Shaping an antibody against trafficking protein particle complex subunit 6B

The binder covers a patch of the target where beta strands and their loops lie beside a helix. The surface is largely polar, mixing positively charged side chains and hydrogen-bonding groups with a few hydrophobic spots. The binder is an antibody Fv, made of heavy and light variable domains.

Target sequence: MADETLFELLHMEMVSHVFDHVEEDEEDHGKHTRVLEGMGFRVGQGLIERLTKDSPSFKDDLEVMKFVCKDLWTILFNKQIDNLRTNHQGTYVLQDNRFMLLTQLSSSKQYLEEAPKFLPYTCGLVKGALSNLGINCTVSAEVAVMPACKFQVVISRT

Starting design: VH: EVQLVESGPGLVKPSETLSLTCTVSRFSVSSNSWTWIRQPPGKGLEWIGGIYGGGETDYSSWAKSRVTISVDTSKNQFSLKLSSVTAADTAVYYCARIQYDLDSASEQIDLWGQGTLVTVSS VL: DIQMTQSPSSLSASVGDRVTITCQSIKSILKAYFGWYQQKPGKAPKLLIYEASKLQSGVPSRFSGSGSGTDFTLTISSLQPEDFATYYCAGLDFDSFRWTFGQGTKVEIK

This is the structural model for those sequences.
Amino acid sequence: MADETLFELLHMEMVSHVFDHVEEDEEDHGKHTRVLEGMGFRVGQGLIERLTKDSPSFKDDLEVMKFVCKDLWTILFNKQIDNLRTNHQGTYVLQDNRFMLLTQLSSSKQYLEEAPKFLPYTCGLVKGALSNLGINCTVSAEVAVMPACKFQVVISRT
Amino acid sequence: EVQLVESGPGLVKPSETLSLTCTVSRFSVSSNSWTWIRQPPGKGLEWIGGIYGGGETDYSSWAKSRVTISVDTSKNQFSLKLSSVTAADTAVYYCARIQYDLDSASEQIDLWGQGTLVTVSS
Amino acid sequence: DIQMTQSPSSLSASVGDRVTITCQSIKSILKAYFGWYQQKPGKAPKLLIYEASKLQSGVPSRFSGSGSGTDFTLTISSLQPEDFATYYCAGLDFDSFRWTFGQGTKVEIK
């Protein structure tokens, strides 16, 4: 309860700080996003290491993704992912019907256009967690209807 | 036992909007995905579109320009609006549940309403 | 949208016969998103087979499903009078998140 409120507020301040105080060069569009993703990446690595220290190794990528959808999501957001879809060829889509980090934004009214700022940290978290489990990926997110969010994970071939 | 009941007018005039509601009992509309499917008389099943519990929608290619599916959590309902109807839109309309299983990452249309006939006629 | 074609469009068979219905999709459909549905006259469809091969609760063991990719099969090992129905395949396309039904196969008893 208090931990959830603290995470939400800290995340909002972090996003505001990065967008207000990190300069973007004309040659380096998306620097704000990458800064937030990098912060999330490092936290995700540390968090997943703690969460999996007593767990057996995973059978395959699907079992890793289920752990992300169930265990990681519950620790971070106090709920599980609502839908996991996959092509079983390295692409996974995680649907969250009420994403915690968008709920405060949606209650204040002007905010589908602002939602993209509130996704990179979580994308980084997921990417960092998966990296620490031996999975290189790209993670992107979309919002069509606030506060729902889809996260797409594409496992890299490199 | 979750039950789905379609309701709405059985007769709609050409060029008007067909409007149907599906009432969900004993299960929260916000905790699942839902869909509308139609069947013209004597013909096969045709998927119209669906809605996640959070309000996001997916539509068949023909439906995107004319169809809106929405959810009303206070009434535990989801709805279909189909604009600019013609005689070709005469069909039995079914609401249904898309059941998701996180452990298998699978989906199926596991629970169907009884259907309601909508006739488009002047 | 994906096109799914069932064969045959209709058939007549005797009680006790083995019946096979095929569903062919122009595009690969994952087993996780493929199922078979039964519709009796005047009734709503019901799910028979999910994940291409798993029986829904309450479905008799004479029904079975198989296949993957673009080709799927529903088999009724010993046709019973209550199996008079139209059978539909359906699947979800992962790329578009759209469902498609086959055109149906009507099973009649001789």

All structures and binding outcomes here are computed, and none has been tested by experiment. Binder residues carry H: (heavy) or L: (light) and are numbered sequentially along each chain, not by an antibody scheme. Unprefixed residues belong to the target. Each step mutates the best design so far and is compared with it.

Step 1. Is H:G54D+H:E56G+H:Y100S a gain or a loss for binding?

Prediction: a large loss, so the starting design stays. In CDR-H2, H:Glu56 gives up a salt bridge with Lys150, a hydrogen bond to Gln95 and packing on Ala144 and Val145, while H:Asp54 only grazes Asn97. In CDR-H3, H:Tyr100 lay along Asp82, Asn83 and Leu84; serine offers just a hydrogen bond to Asn83. Any of these changes could contribute.

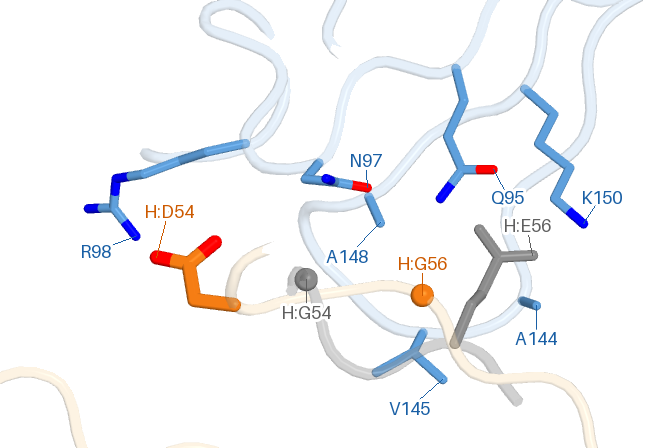
H:E56G and H:G54D near Gln95, Asn97 and Lys150, with old side chains gray, new ones orange and target residues blue. Dashes in these pictures mark polar contacts in a single prediction; the discussion ignores those that don't recur across predictions.

Step 2. Does H:Y100V+L:L30V make binding stronger or weaker?

Prediction: stronger, and both mutations are carried forward. H:Val100 packs only on Asn83, losing the tyrosine's hydrogen bond to the Leu84 backbone. In CDR-L1, L:Val30 keeps Asn87 but releases His88. H:Glu56 also loses its bond to Gln95. These thinner contacts do not explain the gain.

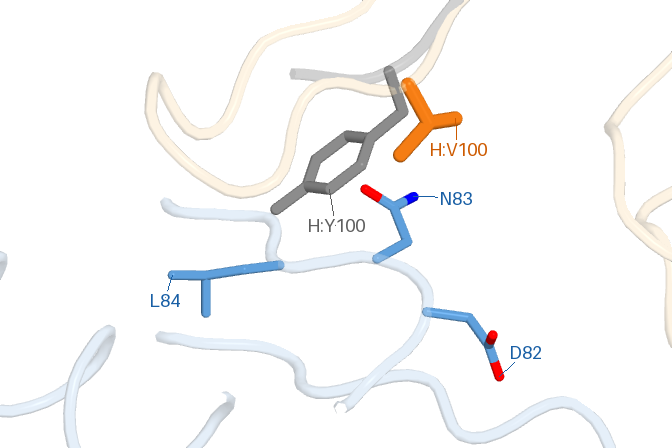
H:Y100V beside Asp82, Asn83 and Leu84.

Step 3. Does H:G53E+H:G54A strengthen the binder's hold?

Prediction: no, it weakens, and the pair is dropped. Both new side chains pack on Asn97, which the glycines only brushed, and H:Glu53 hydrogen-bonds to it. However, the glutamate sits near Asp82, so charge repulsion may outweigh those additions.

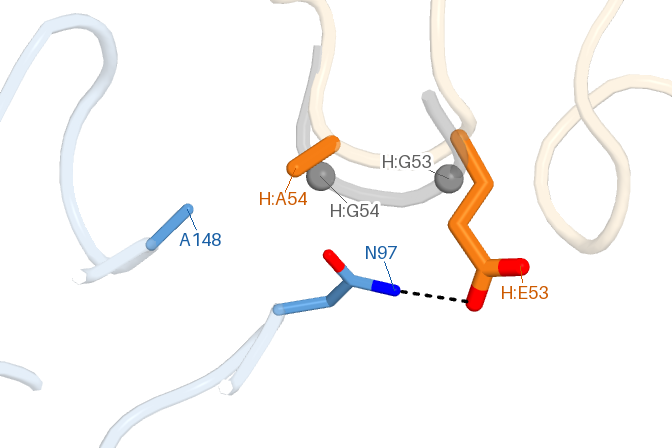
H:G54A and H:G53E near Asn97 and Ala148.

Step 4. Would you call H:G54Y+H:E56Q+H:A105N a gain or a loss?

Prediction: a loss, so it is set aside. H:Tyr54 reaches Arg98, but neutral H:Gln56 merely rests against Lys150 where glutamate formed a salt bridge. In CDR-H3, polar H:Asn105 replaces alanine's packing on Leu84 with glancing contacts. Both exchanges plausibly cost binding.

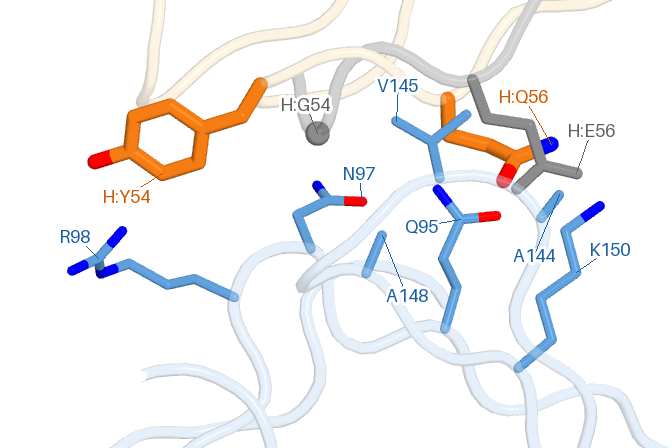
H:E56Q and H:G54Y near Asn97, Arg98 and Lys150.

Step 5. Which word fits binding with L:A32N+L:F97L, stronger or weaker?

Prediction: stronger, making this the best design so far. L:Asn32 grazes His88 as alanine did, and L:Leu97 in CDR-L3 packs on Arg85 as phenylalanine did. An aromatic ring seems unnecessary there, but the contacts leave the improvement unexplained.

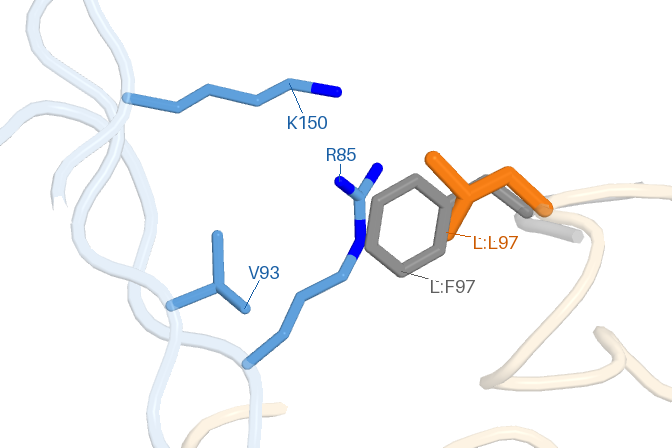
L:F97L near Arg85, Val93 and Lys150.

Step 6. Does H:G53A+L:F34L tighten the hold on the target?

Prediction: no, binding stays roughly level, and neither mutation is kept. H:Ala53 gains a backbone hydrogen bond to Asn97 while H:Gly54 loses one, perhaps an even trade. L:Tyr33 stops packing on Arg85, and neither residue at L:34 makes steady target contact.

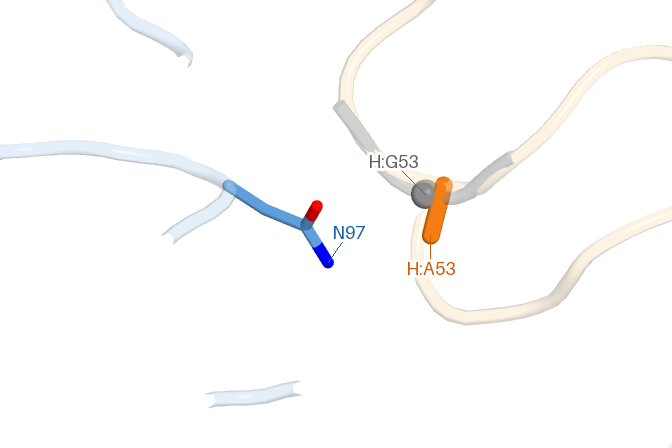
H:G53A beside Asn97.

Step 7. Is L:Y33V+L:F94I a gain or a loss, in your view?

Prediction: a large loss, and the pair is discarded. L:Tyr33 packed on Arg85 and hydrogen-bonded to the Thr86 backbone; valine makes no lasting contact. L:Ile94 retains Arg85, Thr86 and Asn87 but loses Thr91. Shorter, branched side chains probably cover this strand less well than the rings.

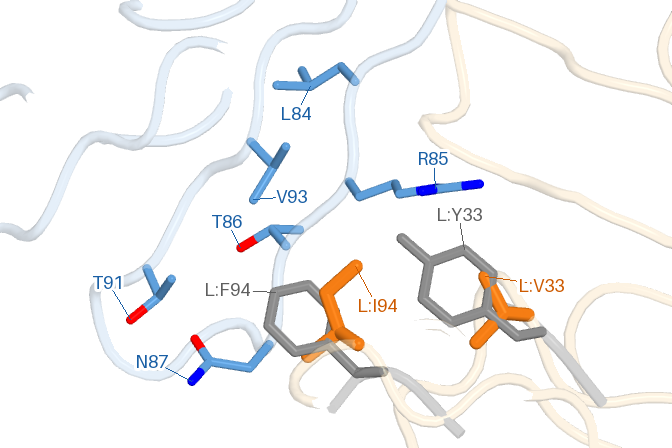
L:F94I and L:Y33V near Arg85, Thr86, Asn87 and Thr91.

Step 8. Stronger or weaker: what does H:G53S+H:G55Y do to binding?

Prediction: much weaker, so neither is adopted. H:Ser53 hydrogen-bonds to Asn97, and H:Tyr55 packs on Asn97 and Pro147. Meanwhile H:Gly54 loses its backbone bond to Asn97, and H:Glu56 shifts its packing from Ala144 to Lys150. Replacing two glycines may distort the loop.

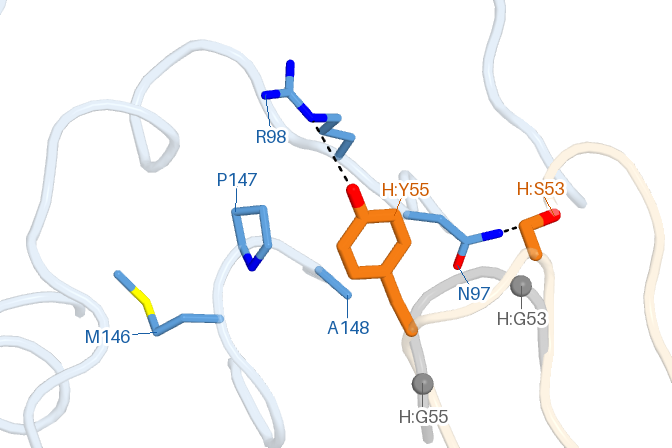
H:G55Y and H:G53S near Asn97 and Pro147.

Step 9. Does H:Y52D+H:G53A+H:D58V strengthen binding?

Prediction: yes, and all three are carried forward. H:Tyr52 packed on and hydrogen-bonded to Arg85, whereas aspartate bonds to Gln95. H:Ala53 only skims Asn97, and H:58 has no steady contact before or after. The new bond is the visible change, but no single mutation can claim the credit.

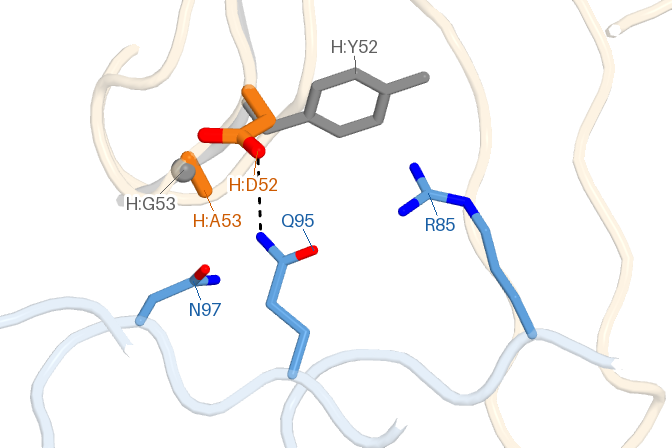
H:Y52D and H:G53A near Arg85, Gln95 and Asn97.

Step 10. Does binding gain or lose from L:F94I+L:L97Y?

Prediction: it loses, and the pair is dropped. L:Tyr97 keeps Arg85 and adds Lys150, but L:Ile94 loses Arg85 and Thr91. Isoleucine also missed Thr91 in step 7, suggesting that phenylalanine's reach matters.

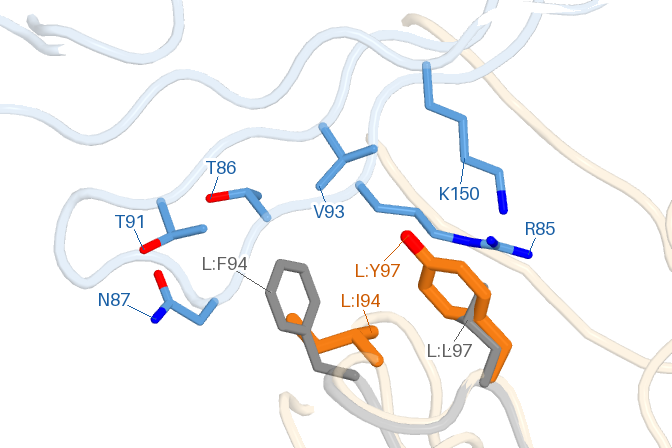
L:F94I and L:L97Y near Arg85, Thr91 and Lys150.

Step 11. Is binding stronger or weaker with H:G54L+H:D103E?

Prediction: much weaker, so neither is kept. H:Leu54 packs widely, from Gln95 to Lys150, but forfeits glycine's backbone bond to Asn97. H:Glu103 preserves aspartate's links to helix residues Lys66 and Lys70 and adds a salt bridge with Lys66. That looks favorable, so suspicion falls on the leucine, which may strain a backbone shape suited to glycine.

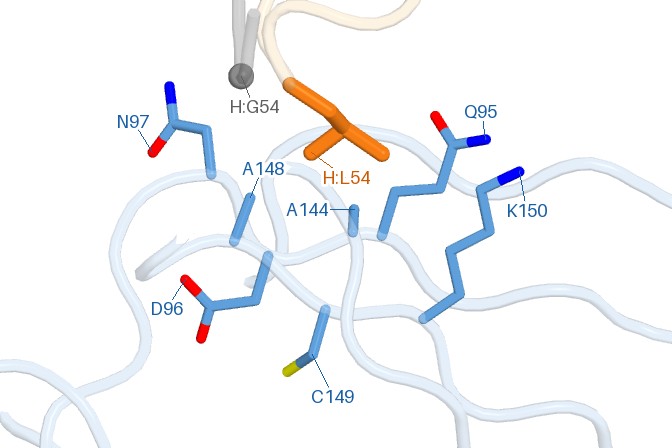
H:G54L among Gln95, Asn97, Ala144, Ala148 and Lys150.

Step 12. Does H:G54R+H:A105V improve the binder's grip?

Prediction: no, it weakens greatly, and the pair is discarded. H:Val105 packs on Leu84 as alanine did. H:Arg54 contacts Ala148 and bonds to the Asn97 backbone, but brings positive charge close to Arg98. Repulsion may compound the cost of losing glycine.

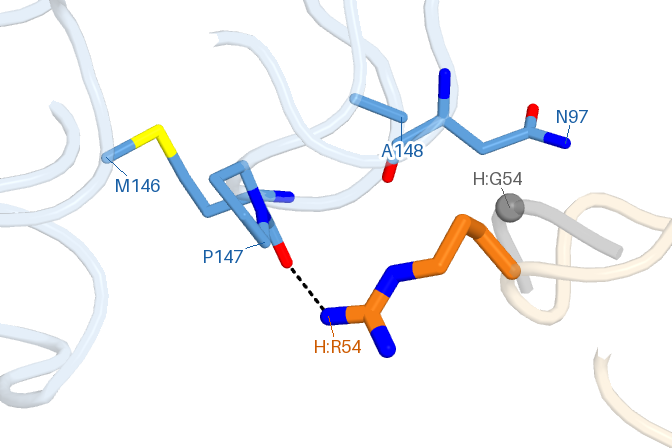
H:G54R near Asn97 and Ala148.

Step 13. Would you judge H:L102A+L:L92I a gain or a loss?

Prediction: a loss, so it is set aside. H:Leu102 spans Cys69 and Lys70 on the helix and Leu84 on the strand, while alanine packs only on Asn83. L:Ile92 gives up just a faint touch on Arg85, making the lost hydrophobic packing the likelier cause.

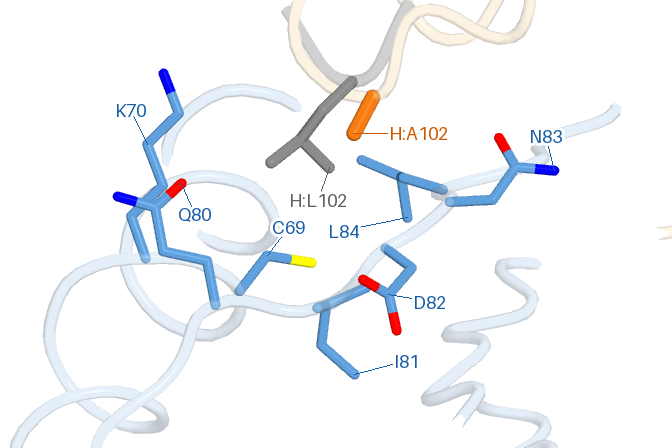
H:L102A near Cys69, Lys70, Asn83 and Leu84.

Step 14. Pick the word for binding with H:D52G+H:L102R: stronger or weaker?

Prediction: weaker, and neither is adopted. H:Gly52 loses the bond to Gln95. H:Arg102 leaves the leucine's site to hydrogen-bond with Gln80 and the Ile81 backbone. These polar contacts apparently cannot repay the combined losses.

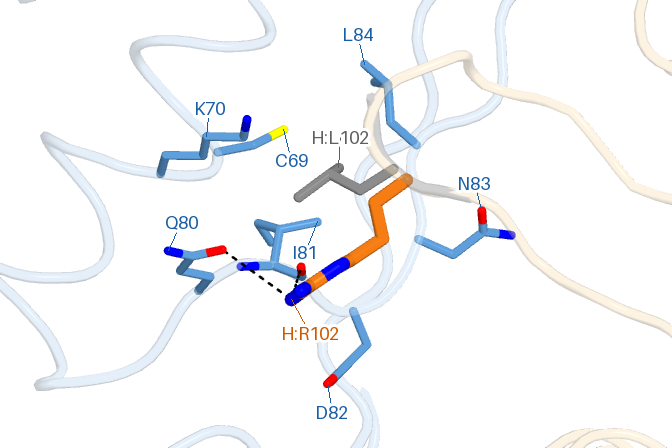
H:L102R near Cys69, Gln80, Ile81 and Leu84.

Step 15. Does H:G54F+H:L102V strengthen the hold?

Prediction: no, it becomes far weaker, and the pair is dropped. H:Phe54 packs on Gln95, Asn97, Val145 and Ala148 but lacks glycine's backbone bond. H:Val102 keeps Cys69 and Leu84, trading Lys70 for Asp82 and Asn83. Again, broader contact may not offset a disturbed CDR-H2.

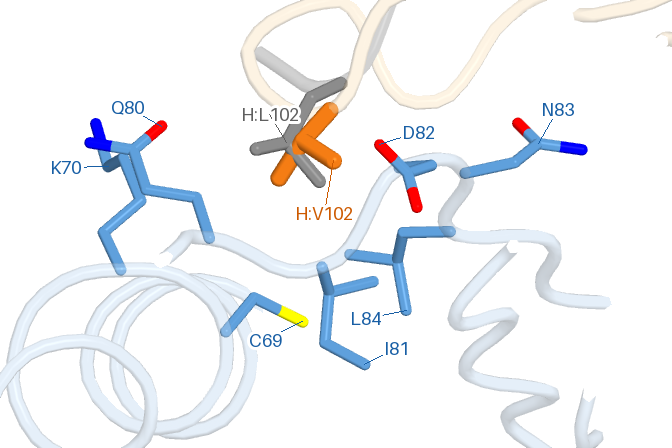
H:L102V near Cys69, Lys70, Asp82 and Leu84.

Step 16. Is H:D52N+L:Y33F a gain or a loss for binding?

Prediction: neither, so the best design so far stands. H:Asn52 loses the bond to Gln95. L:Phe33 loses the bond to Thr86 but still packs on Arg85. Both bonds seem dispensable, and comparison with step 7 suggests the ring at L:33 matters more than its hydroxyl.

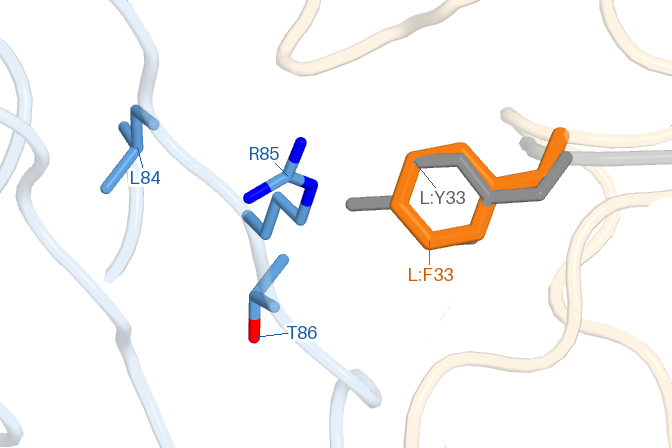
L:Y33F beside Leu84, Arg85 and Thr86.

The best design overall comes from step 9 and carries H:Y52D+H:G53A+H:D58V+H:Y100V+L:L30V+L:A32N+L:F97L. Its modelled interface is confident, and its predicted binding is far better than the starting design's.

Final design: VH: EVQLVESGPGLVKPSETLSLTCTVSRFSVSSNSWTWIRQPPGKGLEWIGGIDAGGETVYSSWAKSRVTISVDTSKNQFSLKLSSVTAADTAVYYCARIQVDLDSASEQIDLWGQGTLVTVSS VL: DIQMTQSPSSLSASVGDRVTITCQSIKSIVKNYFGWYQQKPGKAPKLLIYEASKLQSGVPSRFSGSGSGTDFTLTISSLQPEDFATYYCAGLDFDSLRWTFGQGTKVEIK

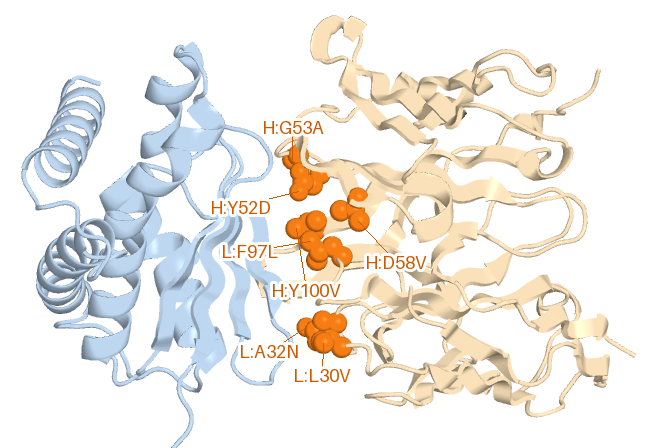
The final complex, with the target pale blue, the binder pale orange and side chains that differ from the start as orange spheres.

Because mutations always came in groups, the lessons for individual positions are inferences. The predictions favor acidic side chains facing the target's positive charges: H:Glu56 at Lys150, H:Asp103 at Lys70 and the never-mutated H:Glu107 at Arg85. They favor leucine at H:102, spanning Cys69, Lys70 and Leu84, with small H:Ala105 alongside. The stretch from Arg85 to Asn87 appears to want rings at L:33 and L:94, while smaller side chains serve at H:52, H:100, L:30 and L:97.

The predictions also favor keeping H:Gly54 beside Asn97, since every variant replacing it fares worse, however much contact it adds. They weigh against bulk at H:55, against shortening H:Leu102 or making it charged, and against placing like charges near Asp82 or Arg98.